A tryptophan, the largest of the aromatic side chains, stands on a loop of the target, the bacterial Protein NO VEIN C-terminal domain-containing protein. The surface around it combines helices rich in aromatic and aliphatic residues with more polar loops. A 64-residue helical minibinder is varied against this surface, and each candidate is compared with the parent sequence, the best design up to that point. All structures are modelled, and every verdict on binding is a prediction drawn from the modelled interface rather than a measurement.

The target sequence is MKDPLDGLSVGALLNLHGQILARLREAKVLRSENNPAGDYTEWLLVQKLGLRLEPNSSKGFDAIDANGERIQIKGRRVTSRNTSRQLSVIRQLEEQPFDWLLAVIFDENWKVLRAMKLPWAAVTRYSTYRRHVNGHVLILRDHLLDDPSVQDITAQLSED

The starting binder is DEEEEDEEAAGGMSPEERIEMKLSFAKHVTKQMIKQMKASGNADPEILALLELKARILELLLAQ

In silico complex, binder last:
């Protein structure tokens, strides 16, 4: 039996996809159109770690954990073409805008390859100030786990 | 410090890689929503069908 979508052009597939999105938004199944990648990282962390998302992104952190501590969330997908684990720039790190960084590296299939929970002090210790972006950059290399203050949370995020 | 790792930000990814990343992510999220709805037992069958159709379209787009 032939798949009924077989033979549709890319344009037809995109059009149908847009109609499905409209129906799902009308039904209140979808909340956001503008940041689906960020939505997944945040959804995963809420689901697995019980975080409460901060609606006001201008506060310099993304979530509050069960202890009331401020959490910054960063995610990065690596592929065979681009294996870098460099996270996006951290602005005003010296102001201590968060208490913990939760950083997730996904493989090209969106499986969790590595995830870490770092206190602000470790982020400060291992990040490098970059003048051209006026901020700090952290590369999430596995050797950061040699620091006892850095927690490997990969297993917690990898379960169903 | 000026090695491949300086290029992570928003740069260093071709337009094709950005599209593939968005499609791959959308497929993954859609499949997780389907899994969650089936596990709940309270899934609206029309919503589930729309999500399954969405996932199939994304598979076809990724396969080109």
């Amino acid at each position: 039996m032939k798949d009924p979508l077989d033979g549709l052009s890319v344009g037809a597939l995109l059009n149908l996809h847009g109609q499905i999105l409209a129906r799902l938004r009308e039904a209140k199944v979808l909340r956001s159109e503008n940041n689906p990648a960020g939505d997944y990282t945040e959804w995963l962390l809420v689901q697995k770690l019980g975080l409460r998302l901060e609606p006001n992104s201008s506060k310099g952190f993304d979530a509050i954990d069960a202890n009331g501590e401020r959490i910054q969330i960063k995610g990065r997908r690596v592929t065979s073409r681009n294996t870098s684990r460099q996270l996006s720039v951290i602005r005003q790190l010296e102001e201590q805008p968060f208490d913990w960084l939760l950083a997730v590296i996904f493989d090209e299939n969106w499986k969790v390859l590595r995830a870490m929970k770092l206190p602000w002090a470790a982020v400060t210790r291992y990040s490098t100030y970059r003048r051209h972006v006026n901020g700090h950059v952290l590369i999430l290399r596995d050797h950061l786990l040699d620091d006892p203050s850095v927690q490997d949370i990969t297993a917690q995020l990898s379960e169903d | 410090d000026e090695e491949e790792e300086d290029e992570e930000a928003a740069g260093g990814m071709s337009p094709e890689e950005r599209i593939e990343m968005k499609l791959s992510f959308a497929k993954h999220v859609t499949k997780q929503m389907i899994k969650q709805m089936k596990a709940s037992g309270n899934a609206d069958p029309e919503i589930l069908a729309l999500l399954e159709l969405k996932a199939r379209i994304l598979e076809l787009l990724l396969a080109q």

The starting binder cannot be placed on the target with confidence.

## Candidate 1: Q36H

The Q36H variant is predicted to engage the target about as strongly as the parent sequence. The mutation puts an imidazole ring in place of an amide on the binder's second helix. Neither version docks reliably, so there are no contacts to interpret, and the parent stays.

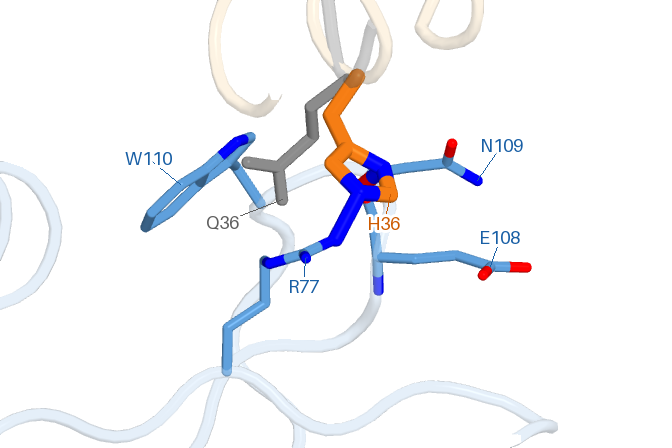
Q36H with target R77, E108, N109 and W110, showing the old side chain in gray, the new one in orange and target residues in blue. These views use one predicted model apiece and draw its polar contacts as dashes; the text follows the consensus of the predictions, so the two can differ.

## Candidate 2: Q32M

The substitution Q32M is expected to roughly match the parent sequence. Methionine offers a flexible, nonpolar side chain on the second helix, but the binder's placement remains uncertain and the mutation is not kept.

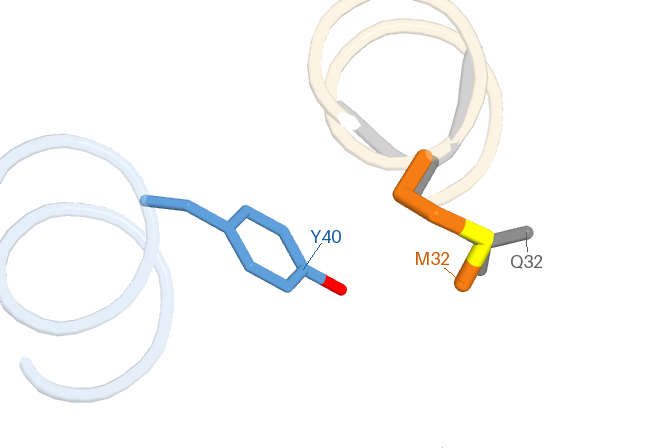
Q32M with target Y40, the old binder overlaid on the new pose.

## Candidate 3: Q32M and K54R

Versus the parent sequence, Q32M with K54R is predicted to bind better, and both mutations are carried forward. The binder now has a credible placement. Its M32 rests against target Y40, while R54, on its third helix, hydrogen-bonds to target H17 and lies against H17 and L21.

Since Q32M alone changes little, K54R makes the difference, although it may need M32 to do so. Arginine's broad guanidinium group plausibly combines hydrogen bonding and packing better than lysine's amine.

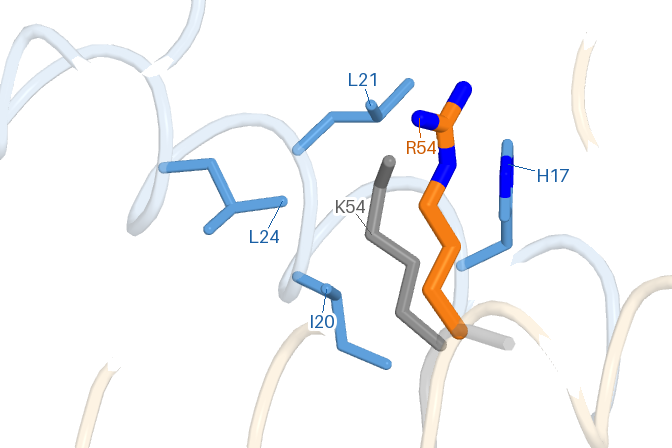
K54R with target H17, I20, L21 and L24.

## Candidate 4: E3G and L50A

Carrying E3G and L50A, the binder is predicted to be weaker than the parent sequence, and it no longer docks reliably. Binder E3, on the first helix, has no lasting target contact, whereas L50, on the third, sits against target I20 and L24. Shortening this leucine is the likelier cause, though glycine may also loosen the first helix. Both mutations are dropped.

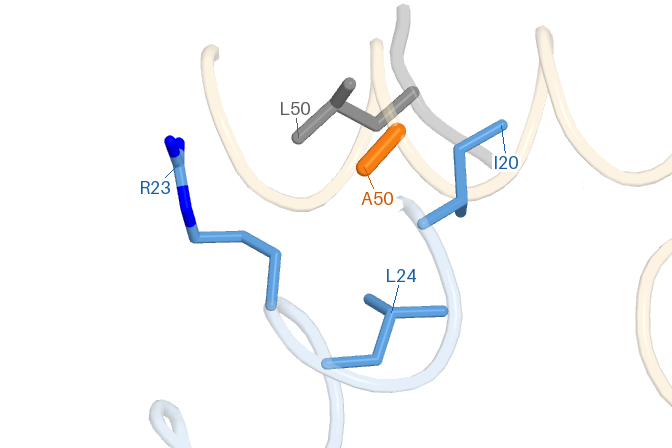
L50A with target I20, R23 and L24.

## Candidate 5: E5T and L61E

The E5T and L61E variant is modelled as engaging the target less strongly than the parent sequence. Binder E5 only grazes target Q86, but L61, near the end of the third helix, nestles against target L13 and L14. With both mutations the placement becomes uncertain, plausibly because a carboxylate is costly to bury among leucines. The parent is retained.

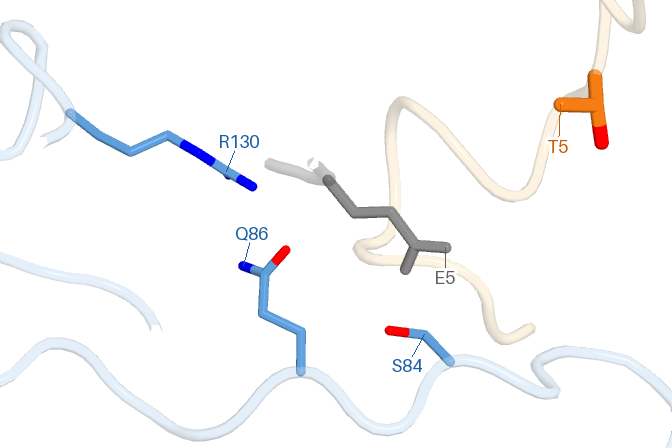
E5T with target S84, Q86 and R130, the variant overlaid on the earlier pose.

## Candidate 6: E4D and L53W

Together, E4D and L53W are predicted to perform about level with the parent sequence. Binder position 4 makes no persistent contact with either acid. On the third helix, L53 meets target L5 and I20; tryptophan keeps L5, trades I20 for P4, and the binder settles differently. The larger ring seems to be accommodated without benefit, and neither mutation is kept.

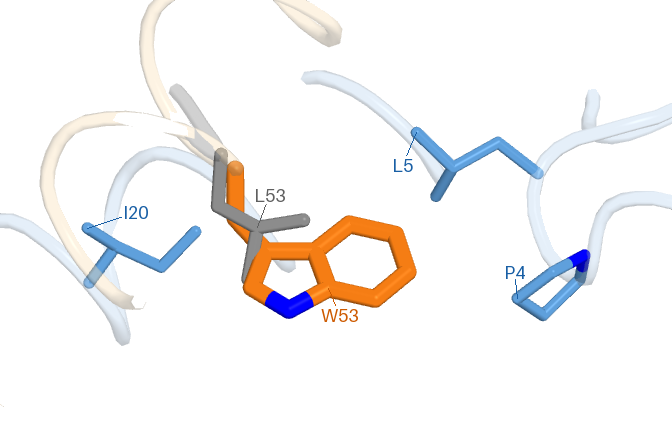
L53W with target P4, L5 and I20.

## Candidate 7: M21Y

Versus the parent sequence, M21Y is expected to bind about equally well. On the binder's second helix, M21 lies against target R77. Tyrosine preserves that contact, reaches target W110 and hydrogen-bonds to the backbone of target A37, while binder E20 gains a salt bridge with R77. These additions do not explain the flat result, and the parent stays.

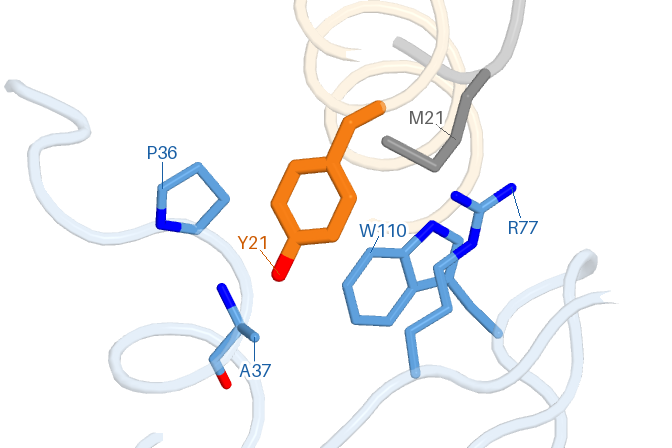
M21Y with target P36, A37, R77 and W110.

## Candidate 8: H28G

Carrying H28G, the binder is predicted to be stronger than the parent sequence, and the mutation is adopted. Binder H28, on the second helix, hydrogen-bonds to target Y40 and leans on Y40 and W110, whereas glycine merely brushes W110.

The binder repositions, however. Its V29 gains target P36 and W110, and its F25 exchanges target Y40 for R77. The histidine may have been propping the helix away from a better fit, so that removing it is worth the lost hydrogen bond.

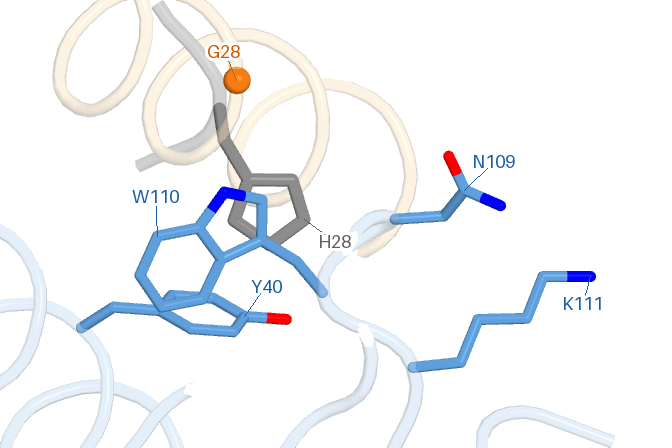
H28G with target Y40, N109, W110 and K111.

## Candidate 9: D1S and Q36H

The D1S and Q36H variant is predicted to engage the target more strongly than the parent sequence, and replaces it. At the binder's N-terminus, D1 has no stable partner, while S1 makes a backbone hydrogen bond to target S88. Binder Q36 rests on target W43; histidine keeps this, adds target Y40 and L44, and hydrogen-bonds to Y40. Binder R54 also moves from target L21 to I20.

A compact polar ring suits this aromatic patch, and may help only once the binder is seated, which would account for candidate 1. The two mutations nevertheless cannot be credited separately.

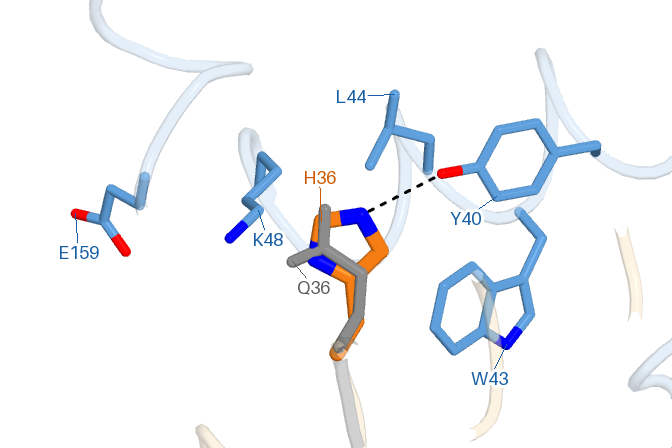
Q36H with target Y40, W43, L44, K48 and E159.

## Candidate 10: V29Y and H36W

The pair V29Y and H36W is computed to fall far short of the parent sequence. Binder Y29 keeps valine's contacts with target P36, Y40 and W110 and adds L30. Binder W36 retains target W43 and L44 and extends to K48 and L157 through E159, but loses Y40 and its hydrogen bond.

The binder moves, and its F25 leaves target P36 and W110. The added bulk probably disturbs the seating of the second helix, and both mutations are discarded.

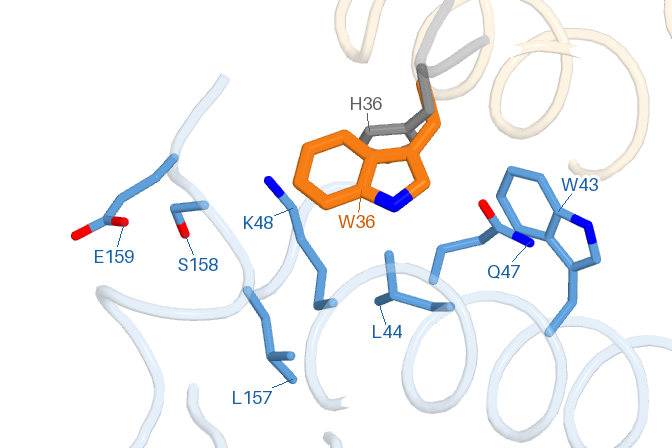
H36W with target W43, L44, Q47, K48, L157, S158 and E159.

## Candidate 11: G28T and L61S

Versus the parent sequence, G28T with L61S is predicted to bind far worse. Binder T28 meets target W110 more fully than glycine does, but S61 gives up leucine's hold on target L13 and L14, and binder Q64 loses target V10. The end of the third helix appears to lose its hydrophobic anchor, echoing candidate 5, while threonine may crowd the space opened in candidate 8. Neither mutation is kept.

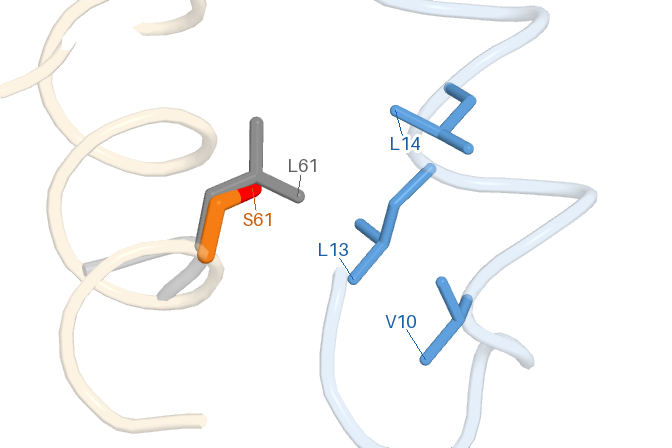
L61S with target V10, L13 and L14.

## Candidate 12: S1D and L50A

Carrying S1D and L50A, the binder is expected to be weaker than the parent sequence, which stays. Restoring aspartate at binder position 1 removes the backbone hydrogen bond to target S88. Binder L50 covers target I20, R23 and L24, whereas alanine only skims I20 and L24. This second decline involving L50A suggests that leucine's reach matters, although the mutation is again not tested alone.

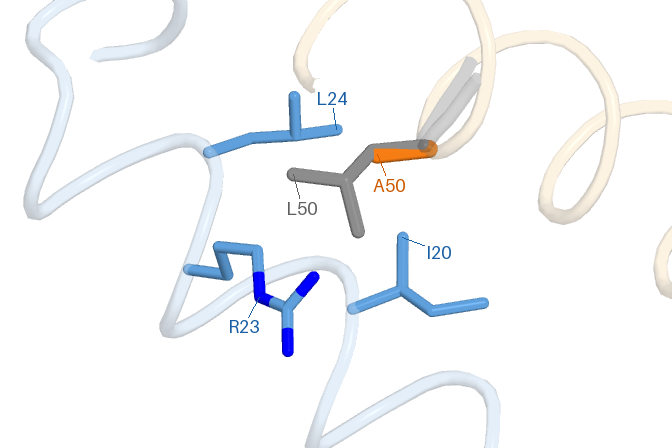
L50A with target I20, R23 and L24.

## Candidate 13: L51Y and L58M

The L51Y and L58M variant is predicted to engage the target far less strongly than the parent sequence. On the binder's third helix, L51 rests on target L24 and L58 on target H17; the variant has no dependable placement. Tyrosine may be too large for its niche, or methionine may fit less snugly than leucine. Both are rejected.

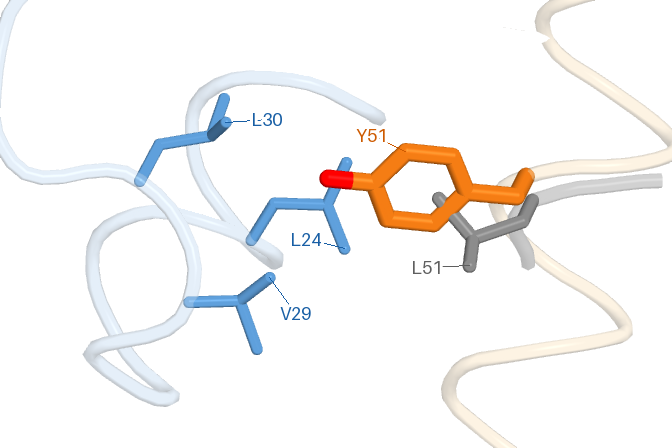
L51Y with target L24, V29 and L30.

## Candidate 14: E5R and K35F

In combination, E5R and K35F are predicted to underperform the parent sequence. Binder E5 grazes target R76, and arginine finds no regular partner. Replacing binder K35 removes a positive charge near target K111, but phenylalanine only brushes target D160, and binder M32 loses target W110. That loss may outweigh any relief of repulsion. The parent is unchanged.

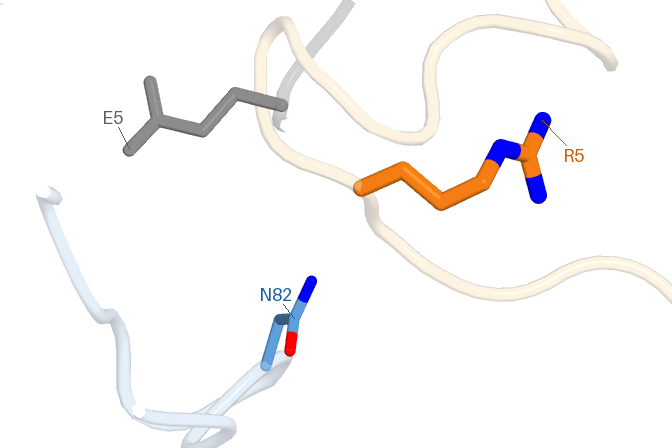
E5R with target N82, the old binder overlaid on the new pose.

## Candidate 15: M21Y and F25A

Versus the parent sequence, M21Y with F25A is modelled as binding better, and both mutations are carried forward. In this parent, binder M21 has no lasting contact, and tyrosine just reaches target R77. Binder F25 lies against target P36, R77 and W110; alanine keeps only P36, while M13, in a binder loop, gains target R81.

Less bulk on the second helix may again allow a better fit. The neutral result for M21Y in candidate 7 points toward F25A, but comes from a different parent and does not settle the matter.

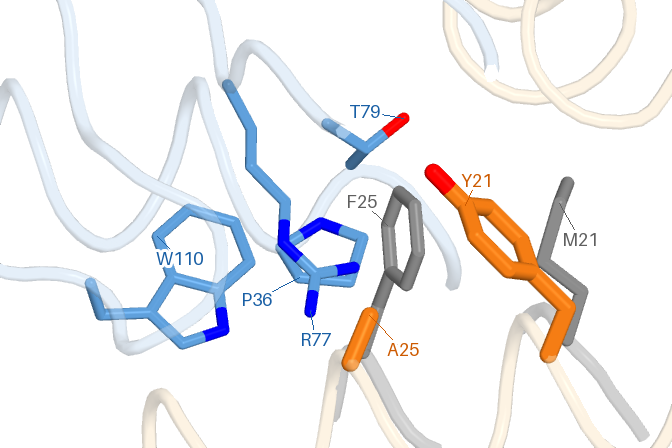
F25A and M21Y with target P36, R77, T79 and W110.

## Candidate 16: E2D and V29A

Carrying E2D and V29A, the binder is predicted to be about as strong as the parent sequence. Binder position 2 loses a faint contact with target S88. Binder A29 keeps target Y40 and W110 but releases P36. Apparently in compensation, binder Y21 reaches target T79, and binder A25 trades target P36 for R77 and a backbone hydrogen bond to W110. Neither mutation is adopted.

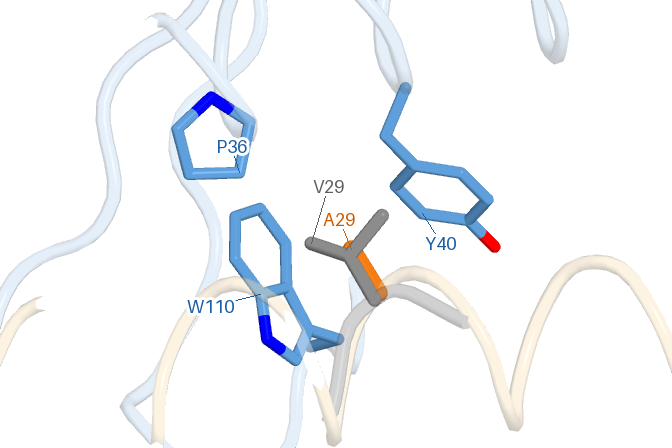
V29A with target P36, Y40 and W110.

## Candidate 17: E2D and A9D

The E2D and A9D variant is expected to engage the target about as strongly as the parent sequence. Binder position 2 swaps a glancing contact with target S88 for one with R130, and position 9 loses its light touch on target R81 and N82. These first-helix contacts seem too marginal to matter, and the parent stays.

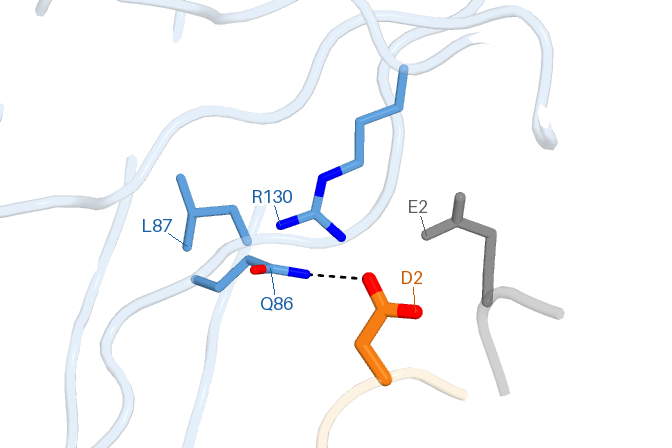
E2D with target Q86, L87 and R130, the old binder overlaid on the new pose.

## Candidate 18: E3A and E8K

The substitutions E3A and E8K are predicted to roughly match the parent sequence. Binder position 3 stops grazing target N34, while K8 brushes target N82, as glutamate does, and also Q86. Tolerance of a charge reversal suggests that these residues mostly face solvent. Neither mutation is retained.

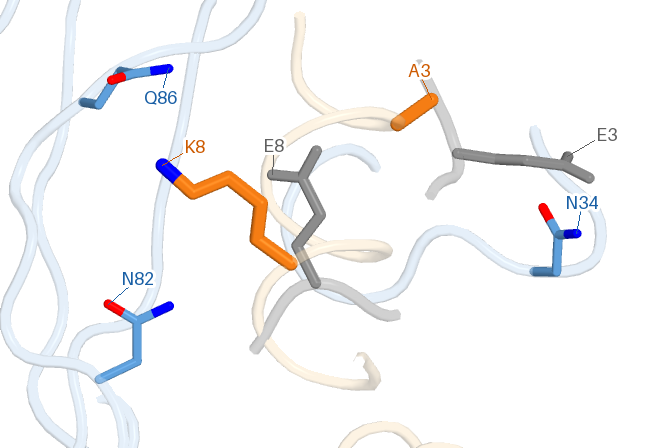
E8K and E3A with target N34, N82 and Q86.

## Candidate 19: D6Q and Y21L

Versus the parent sequence, D6Q with Y21L is predicted to bind about equally well. Binder position 6 loses slight contacts with target N35 and P36, and L21 skims target R77 just as tyrosine does. The aromatic ring thus appears dispensable, consistent with candidate 7, and the parent is kept.

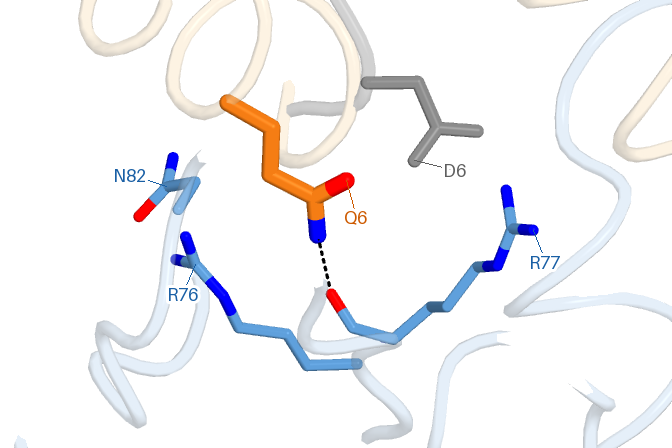
D6Q with target R76, R77 and N82, the old binder overlaid on the new pose.

## What the target asks of a binder

The best design is candidate 15, which carries D1S, M21Y, F25A, H28G, Q32M, Q36H and K54R. It is predicted to bind far better than the starting binder, with a confidently modelled interface.

Its sequence is SEEEEDEEAAGGMSPEERIEYKLSAAKGVTKMMIKHMKASGNADPEILALLELRARILELLLAQ

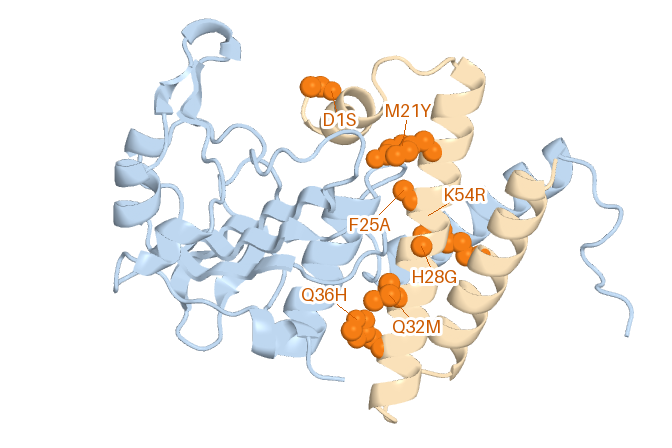
The final complex, with the target in pale blue, the binder in pale orange and side chains that differ from the start as orange spheres.

The predictions favor a binder that covers two neighbouring patches. Against target P36, Y40, W43 and W110, the second helix presents small residues at positions 25 and 28, valine or alanine at 29, and methionines at 32, 33 and 37. Histidine at 36 adds a hydrogen bond to target Y40.

Along the target helix running from V10 to L24, the predictions favor aliphatic side chains on the binder's third helix, notably leucines at 50, 51, 58 and 61, with I57 and L60 alongside. Binder R54 hydrogen-bonds to target H17, and R56 forms salt bridges with target D3 and D6, although position 56 is never varied.

The changes to avoid, inferred mostly from paired mutations, are large aromatics at binder positions 29, 36 and 51, shortening L50, and polar or charged replacements for L61. Position 21 and much of the first helix appear permissive. Above all, the predictions favor a close fit around target W110, even when it costs individual contacts.